Edits to a minibinder for a Hymenobacter transcriptional regulator

The target is a winged helix-turn-helix transcriptional regulator from Hymenobacter.

Target sequence: MPVIPAEPTGVPVIDALAERIARRDQPRDTTDPRRFEPDRIRARIAEALRPLVPGRNSRGYGTMSHICYAFVEREASTTAQLAAAAGVQRIAAGHALGSLVRAGVLRWANVGTHRYYRLTRFGEDWLLALARCETPPAAPATGQ

Starting binder sequence: MTKEEIRAVLEELRGEKSPERFISRLRTEIAERITDPDFLEVKEDAKSSISMLLSEGPDMMKNRWNHLTYDLDKVQ

The two are predicted to dock like this:
Amino acid sequence: MPVIPAEPTGVPVIDALAERIARRDQPRDTTDPRRFEPDRIRARIAEALRPLVPGRNSRGYGTMSHICYAFVEREASTTAQLAAAAGVQRIAAGHALGSLVRAGVLRWANVGTHRYYRLTRFGEDWLLALARCETPPAAPATGQ
Amino acid sequence: MTKEEIRAVLEELRGEKSPERFISRLRTEIAERITDPDFLEVKEDAKSSISMLLSEGPDMMKNRWNHLTYDLDKVQ
């Protein structure tokens, strides 16, 4: 929100001084203008995954962030679709999906012979907050 | 089923140590019993939880309980 200066006096030199001080006193705007681009959202996802799925390397968090981001566009996805979204082999996607399920971000159900993944309700709230540059909720297991 | 009834079942399950009894009660008292569309997410997550516990084993019981409770808390 912009700083609203005191009501103008109608005296130009005094009002200019007030405006100069108010402009100087505004917090520095460090907002990333590209913060809603997919790569920036995925970067926030990767950072938010560190406390949920500790001990992975940068590539592992990258893979998981691409998988999570796929659910911005899709309600349900197979392992194959998520592997494609992350640009990895199915086995690597399977490991990442297992981590995300244990973290409580995803769940799955079988439809015929295929396993379909979806966000949990926590996963939905978490992903939406990250997409909006907001603080995500704590995982239910950690927010006891 | 009402929100209060679902909550009561979940609270009874909170201390359940038998995976078989946890799954059985989750199936019969929640997944099969919920018909109110307001609780569809709870119903579907209960069905998913049963599948996951049968496939992945009992380590996930607390995880699934926490998430079912989270689902229920989001229904107004």

Every structure and binding effect described here is predicted by computation, not measured.

Before E44->P with D45->M goes on an order sheet, does the pair hurt binding? Yes, predicted binding suffers badly. In the binder's third helix, E44 makes a backbone hydrogen bond to target R107, which D45 only grazes. The variant cannot be placed reliably on the target. Proline may distort the helix, but neither edit is tested alone.

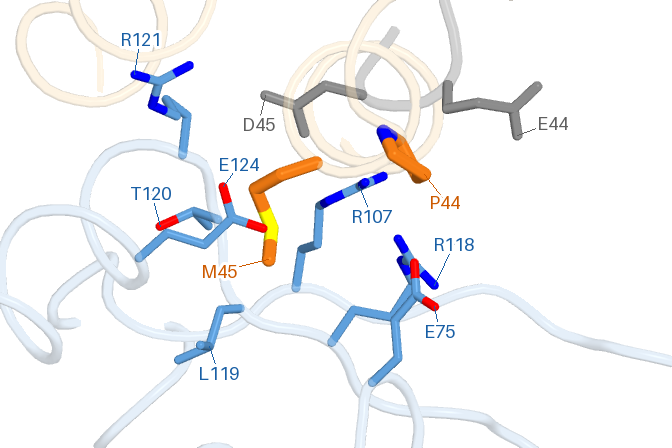
E44->P and D45->M overlaid on the earlier pose near target R107, R118 and E124, with old side chains gray, new ones orange and target residues blue. Here and below, any dashes link polar atoms that lie close in one sampled model; a bond that most other predictions lack is treated as absent in the text.

Does S55->A with K62->E damage binding? It doesn't; predicted binding improves, and this variant becomes the parent sequence. In the third helix, A55 rests against target W108 as serine did, and may suit that ring better by being less polar. In the fourth, K62 only brushed target Q144, whereas E62 lies against target T142 and hydrogen-bonds to it. Either edit could account for the gain.

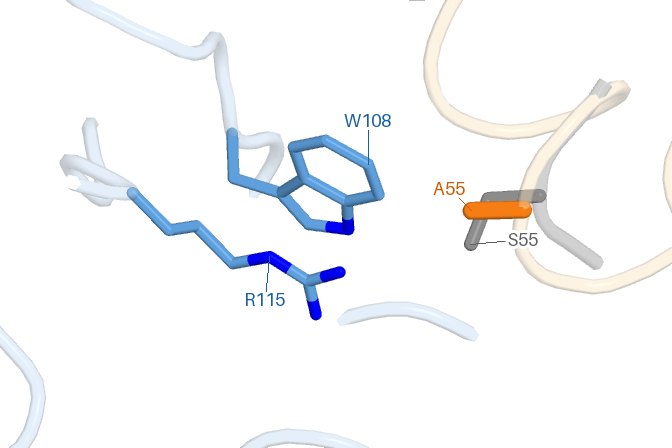
S55->A beside target W108 and R115.

Should E41->K be considered a downgrade from the parent sequence? Yes, a predicted downgrade. E41, in the third helix, forms a salt bridge with target R107. Lysine pairs with target E124 instead, but brings positive charge near R107. The bridge from binder D45 to R107 also disappears, as does binder E62's packing against target T142. The arginine seems to favor acidic neighbors.

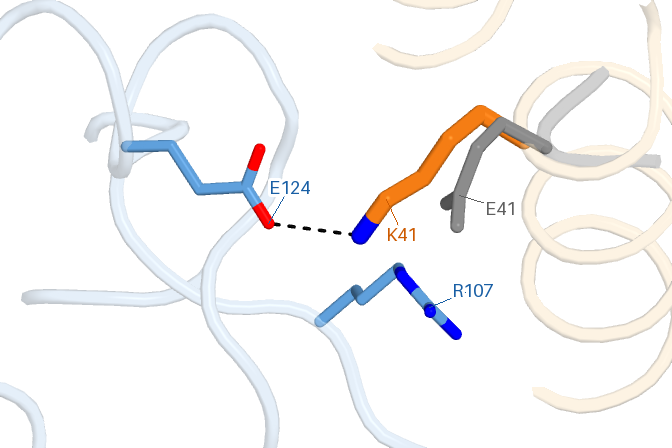
E41->K with target R107 and E124.

Does M60->D strengthen, weaken or preserve binding? It weakens it greatly, by this prediction. M60, in the fourth helix, nestles against target V101 and R102. Aspartate hardly reaches R102, and binder D45 loses its salt bridge to target R107. Despite the nearby arginine, a short acid appears to be a poor substitute for a greasy side chain.

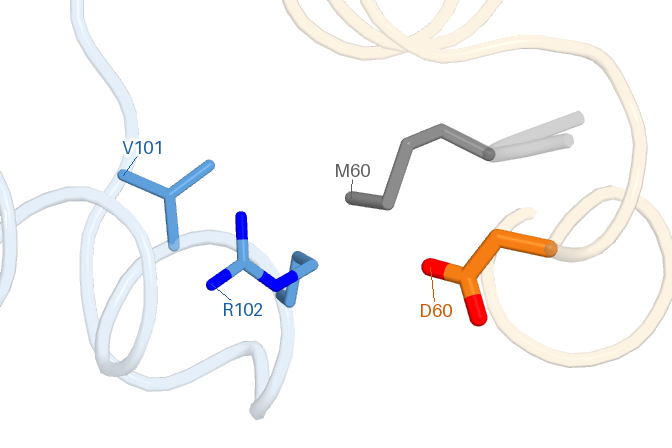
M60->D beside target V101 and R102.

What is the call on S48->A: keep, cut or indifferent? Cut; modelled binding worsens. This third-helix serine hydrogen-bonds to the backbone of target W108, which alanine's side chain cannot do. A48 touches target R107 and binder M52 gains contact with target V101, but that packing apparently does not repay the lost bond.

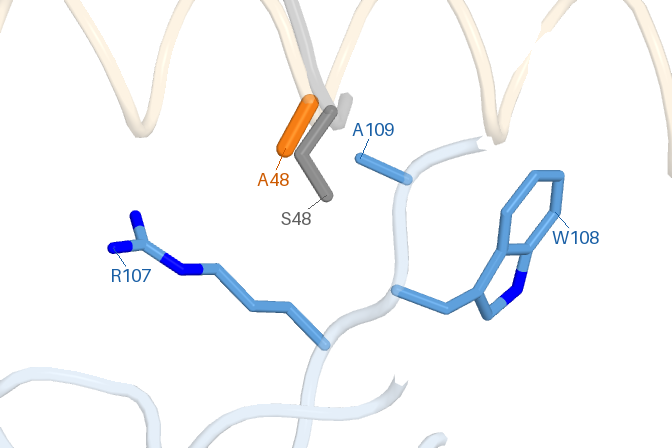
S48->A with target R107, W108 and A109.

If M60->R goes into the binder, is the complex more or less stable? Much less stable, as computed. Arginine still lies against target R102 but gives up methionine's contact with target V101. With both charges faring badly, position 60 probably prefers a nonpolar residue.

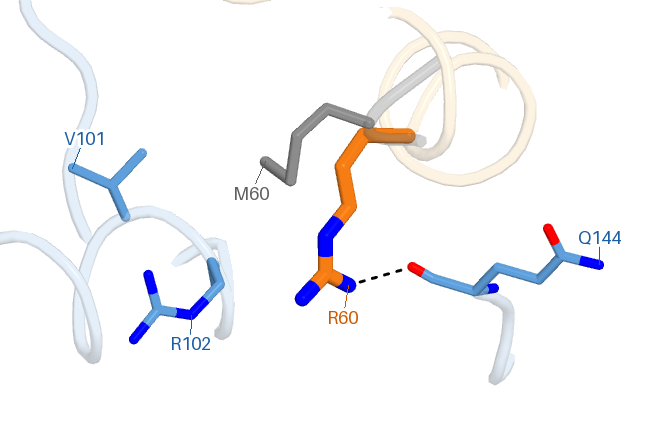
M60->R near target V101, R102 and Q144.

Does Y70->V hurt binding to the target? Yes, predicted binding suffers severely. From the fourth helix, Y70 fits against target R121, F122, D125 and P140 and hydrogen-bonds to D125. With valine, no dependable bound arrangement emerges. A small branched residue presumably cannot fill the ring's place, and it has no hydroxyl to offer.

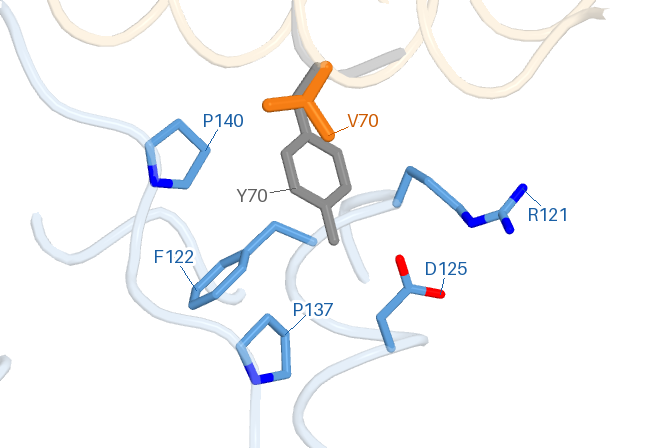
Y70->V overlaid on the earlier pose among target R121, F122, D125 and P140.

Does M52->I damage binding to the target? It doesn't; computed binding improves, and the edit joins the parent sequence. Isoleucine keeps this third-helix position's contacts with target R107 and W108 and adds target V101. Binder E56 also gains a salt bridge to target R102. The branched, less flexible side chain may fit this patch more snugly.

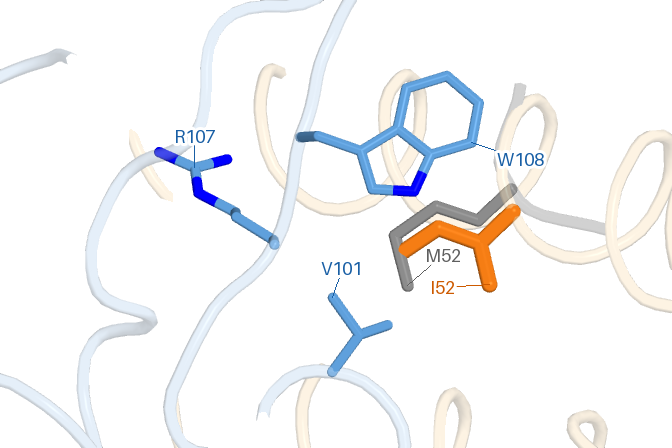
M52->I with target V101, R107 and W108.

Is E56->L with K74->E a downgrade from the parent sequence? Yes, a large predicted downgrade. In the third helix, L56 trades the salt bridge with target R102 for packing against R102 and W108. In the fourth, K74 pairs with target D125 while sitting near the like-charged R121; glutamate reverses this, pairing with R121 and crowding D125. Binder M60 also loses touch with target V101. The charge reversal may be costly, but its share is not isolated.

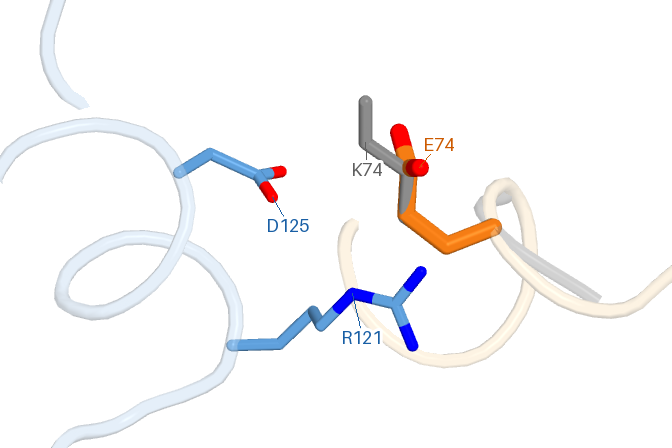
K74->E with target R121 and D125.

Would S48->R with N63->F strengthen, weaken or preserve binding? The pair is predicted to weaken it sharply. Binder S48 and fourth-helix N63 hydrogen-bond to the target backbone at W108 and R102 respectively, and the variant has no trustworthy placement. Bulky residues may not fit where the chains approach so closely, though either edit could be responsible.

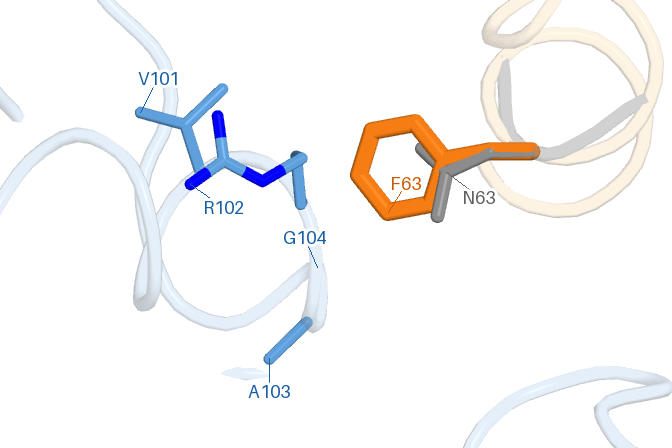
N63->F overlaid on the earlier pose near target V101, R102, A103 and G104.

Keep, cut or indifferent for N66->K with Y70->F? Cut; predicted binding is far worse. In the fourth helix, N66 lies against target P140 and A141, while Y70 hydrogen-bonds to target D125. How the variant would sit is uncertain. Phenylalanine keeps the ring without the hydroxyl, so that bond may matter, but the lysine could equally be at fault.

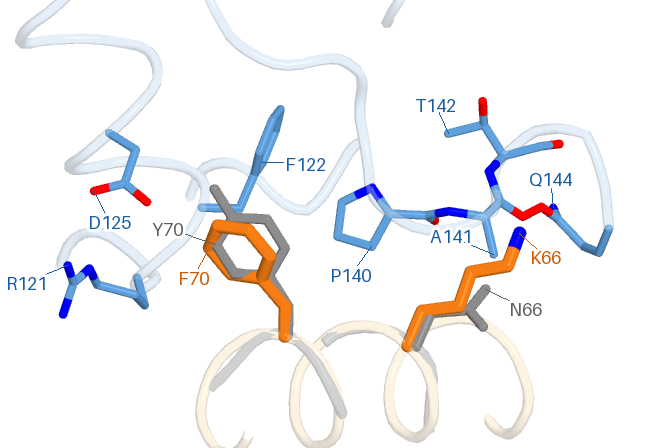
N66->K and Y70->F overlaid on the earlier pose near target F122, D125, P140 and A141.

With N66->S in the binder, is the complex more or less stable? About equally stable, as modelled, so the parent sequence stays. Serine keeps the contact with target P140 and replaces packing against target A141 with a hydrogen bond to its backbone. Either small polar residue seems adequate.

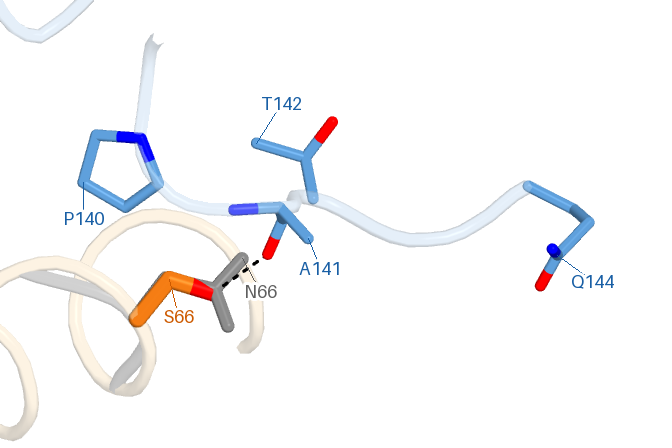
N66->S beside target P140 and A141.

Before ordering M60->L with E62->L, should we expect the pair to hurt binding? No, the prediction is essentially neutral, and neither edit is carried forward. L60 touches target R102 but no longer V101. E62 has no persistent contact in the current parent sequence, while L62 leans on target T142. Unless L62 is compensating, nonpolar character at position 60 seems to matter more than reaching V101.

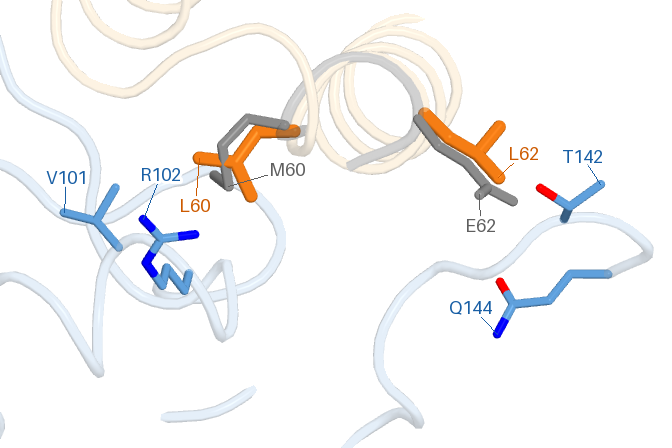
M60->L and E62->L with target V101, R102 and T142.

Does E62->Q damage binding? It doesn't; predicted binding holds steady, and the parent sequence is unchanged. Glutamine hydrogen-bonds to target T142 where glutamate has no lasting partner. Neither that bond nor the negative charge appears to count for much.

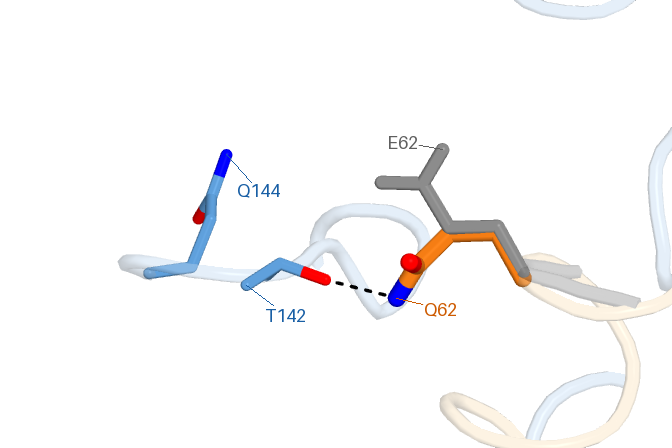
E62->Q near target T142 and Q144.

Should E44->R with E62->K count as a downgrade? Yes, a computed downgrade. Binder E44 now only skims target R107, and arginine puts a positive charge near target R118. Position 62 has no regular contact either way. Repulsion from R118 is a plausible cause, though both edits make the binder more positive and are not separated here.

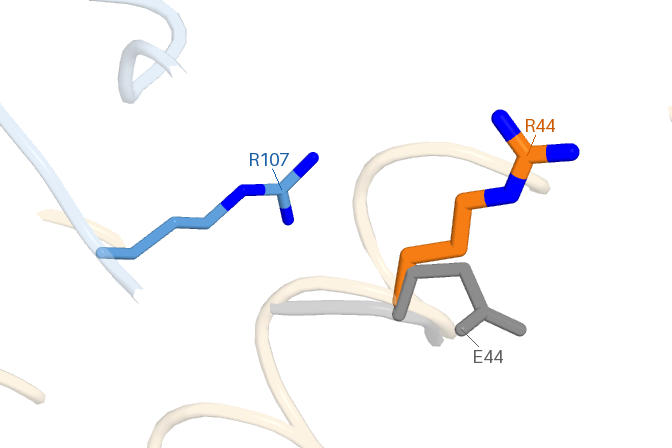
E44->R beside target R107.

What is the best estimate for E56->D with E62->D: stronger, weaker or preserved binding? Preserved, by this prediction, and the parent sequence stands. The shorter D56 loses the salt bridge to target R102 and only grazes V101, R102 and W108, while position 62 still lacks a steady partner. That bridge therefore looks dispensable.

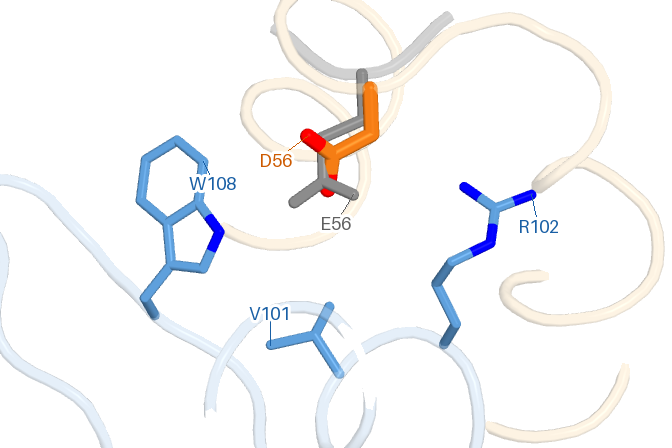
E56->D with target V101, R102 and W108.

The best design carries M52->I, S55->A and K62->E. It is predicted to bind far better than the starting sequence, and its interface is modelled with confidence.

Final binder sequence: MTKEEIRAVLEELRGEKSPERFISRLRTEIAERITDPDFLEVKEDAKSSISILLAEGPDMMENRWNHLTYDLDKVQ

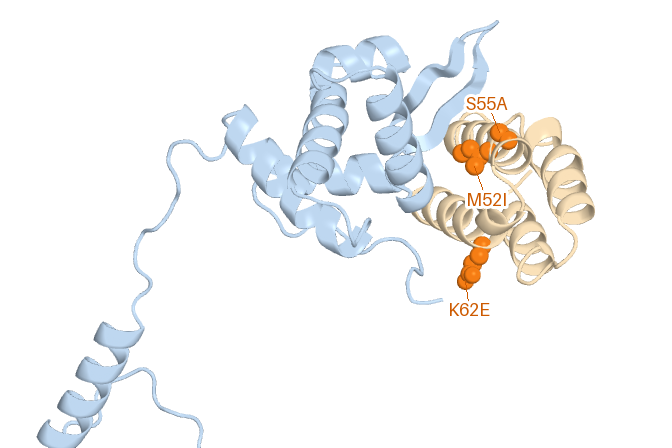
The whole final complex, with the target pale blue, the binder pale orange and side chains that differ from the start as orange spheres.

Along the binder's third helix, the predictions favor acidic E41 and D45 facing target R107, and a serine at 48 to bond with the backbone of target W108. Isoleucine at 52 covers target V101, R107 and W108, with the binder's small S51 and A55 also resting on that tryptophan.

Along the fourth helix, they favor a nonpolar residue at 60 beside target V101 and R102, and tyrosine at 70 among target R121, F122, D125 and P140. Binder N63 and K74 look worth keeping, although each is changed only in a pair, and binder H67, against target G104, F122 and P140, is untested. There appears to be room for either acid at 56, a small polar residue at 66 and several choices at 62. The predictions argue against positive charge at 41, either charge at 60, alanine at 48 and a small residue at 70, and, less certainly, against proline or arginine at 44 and bulk at 48 or 63.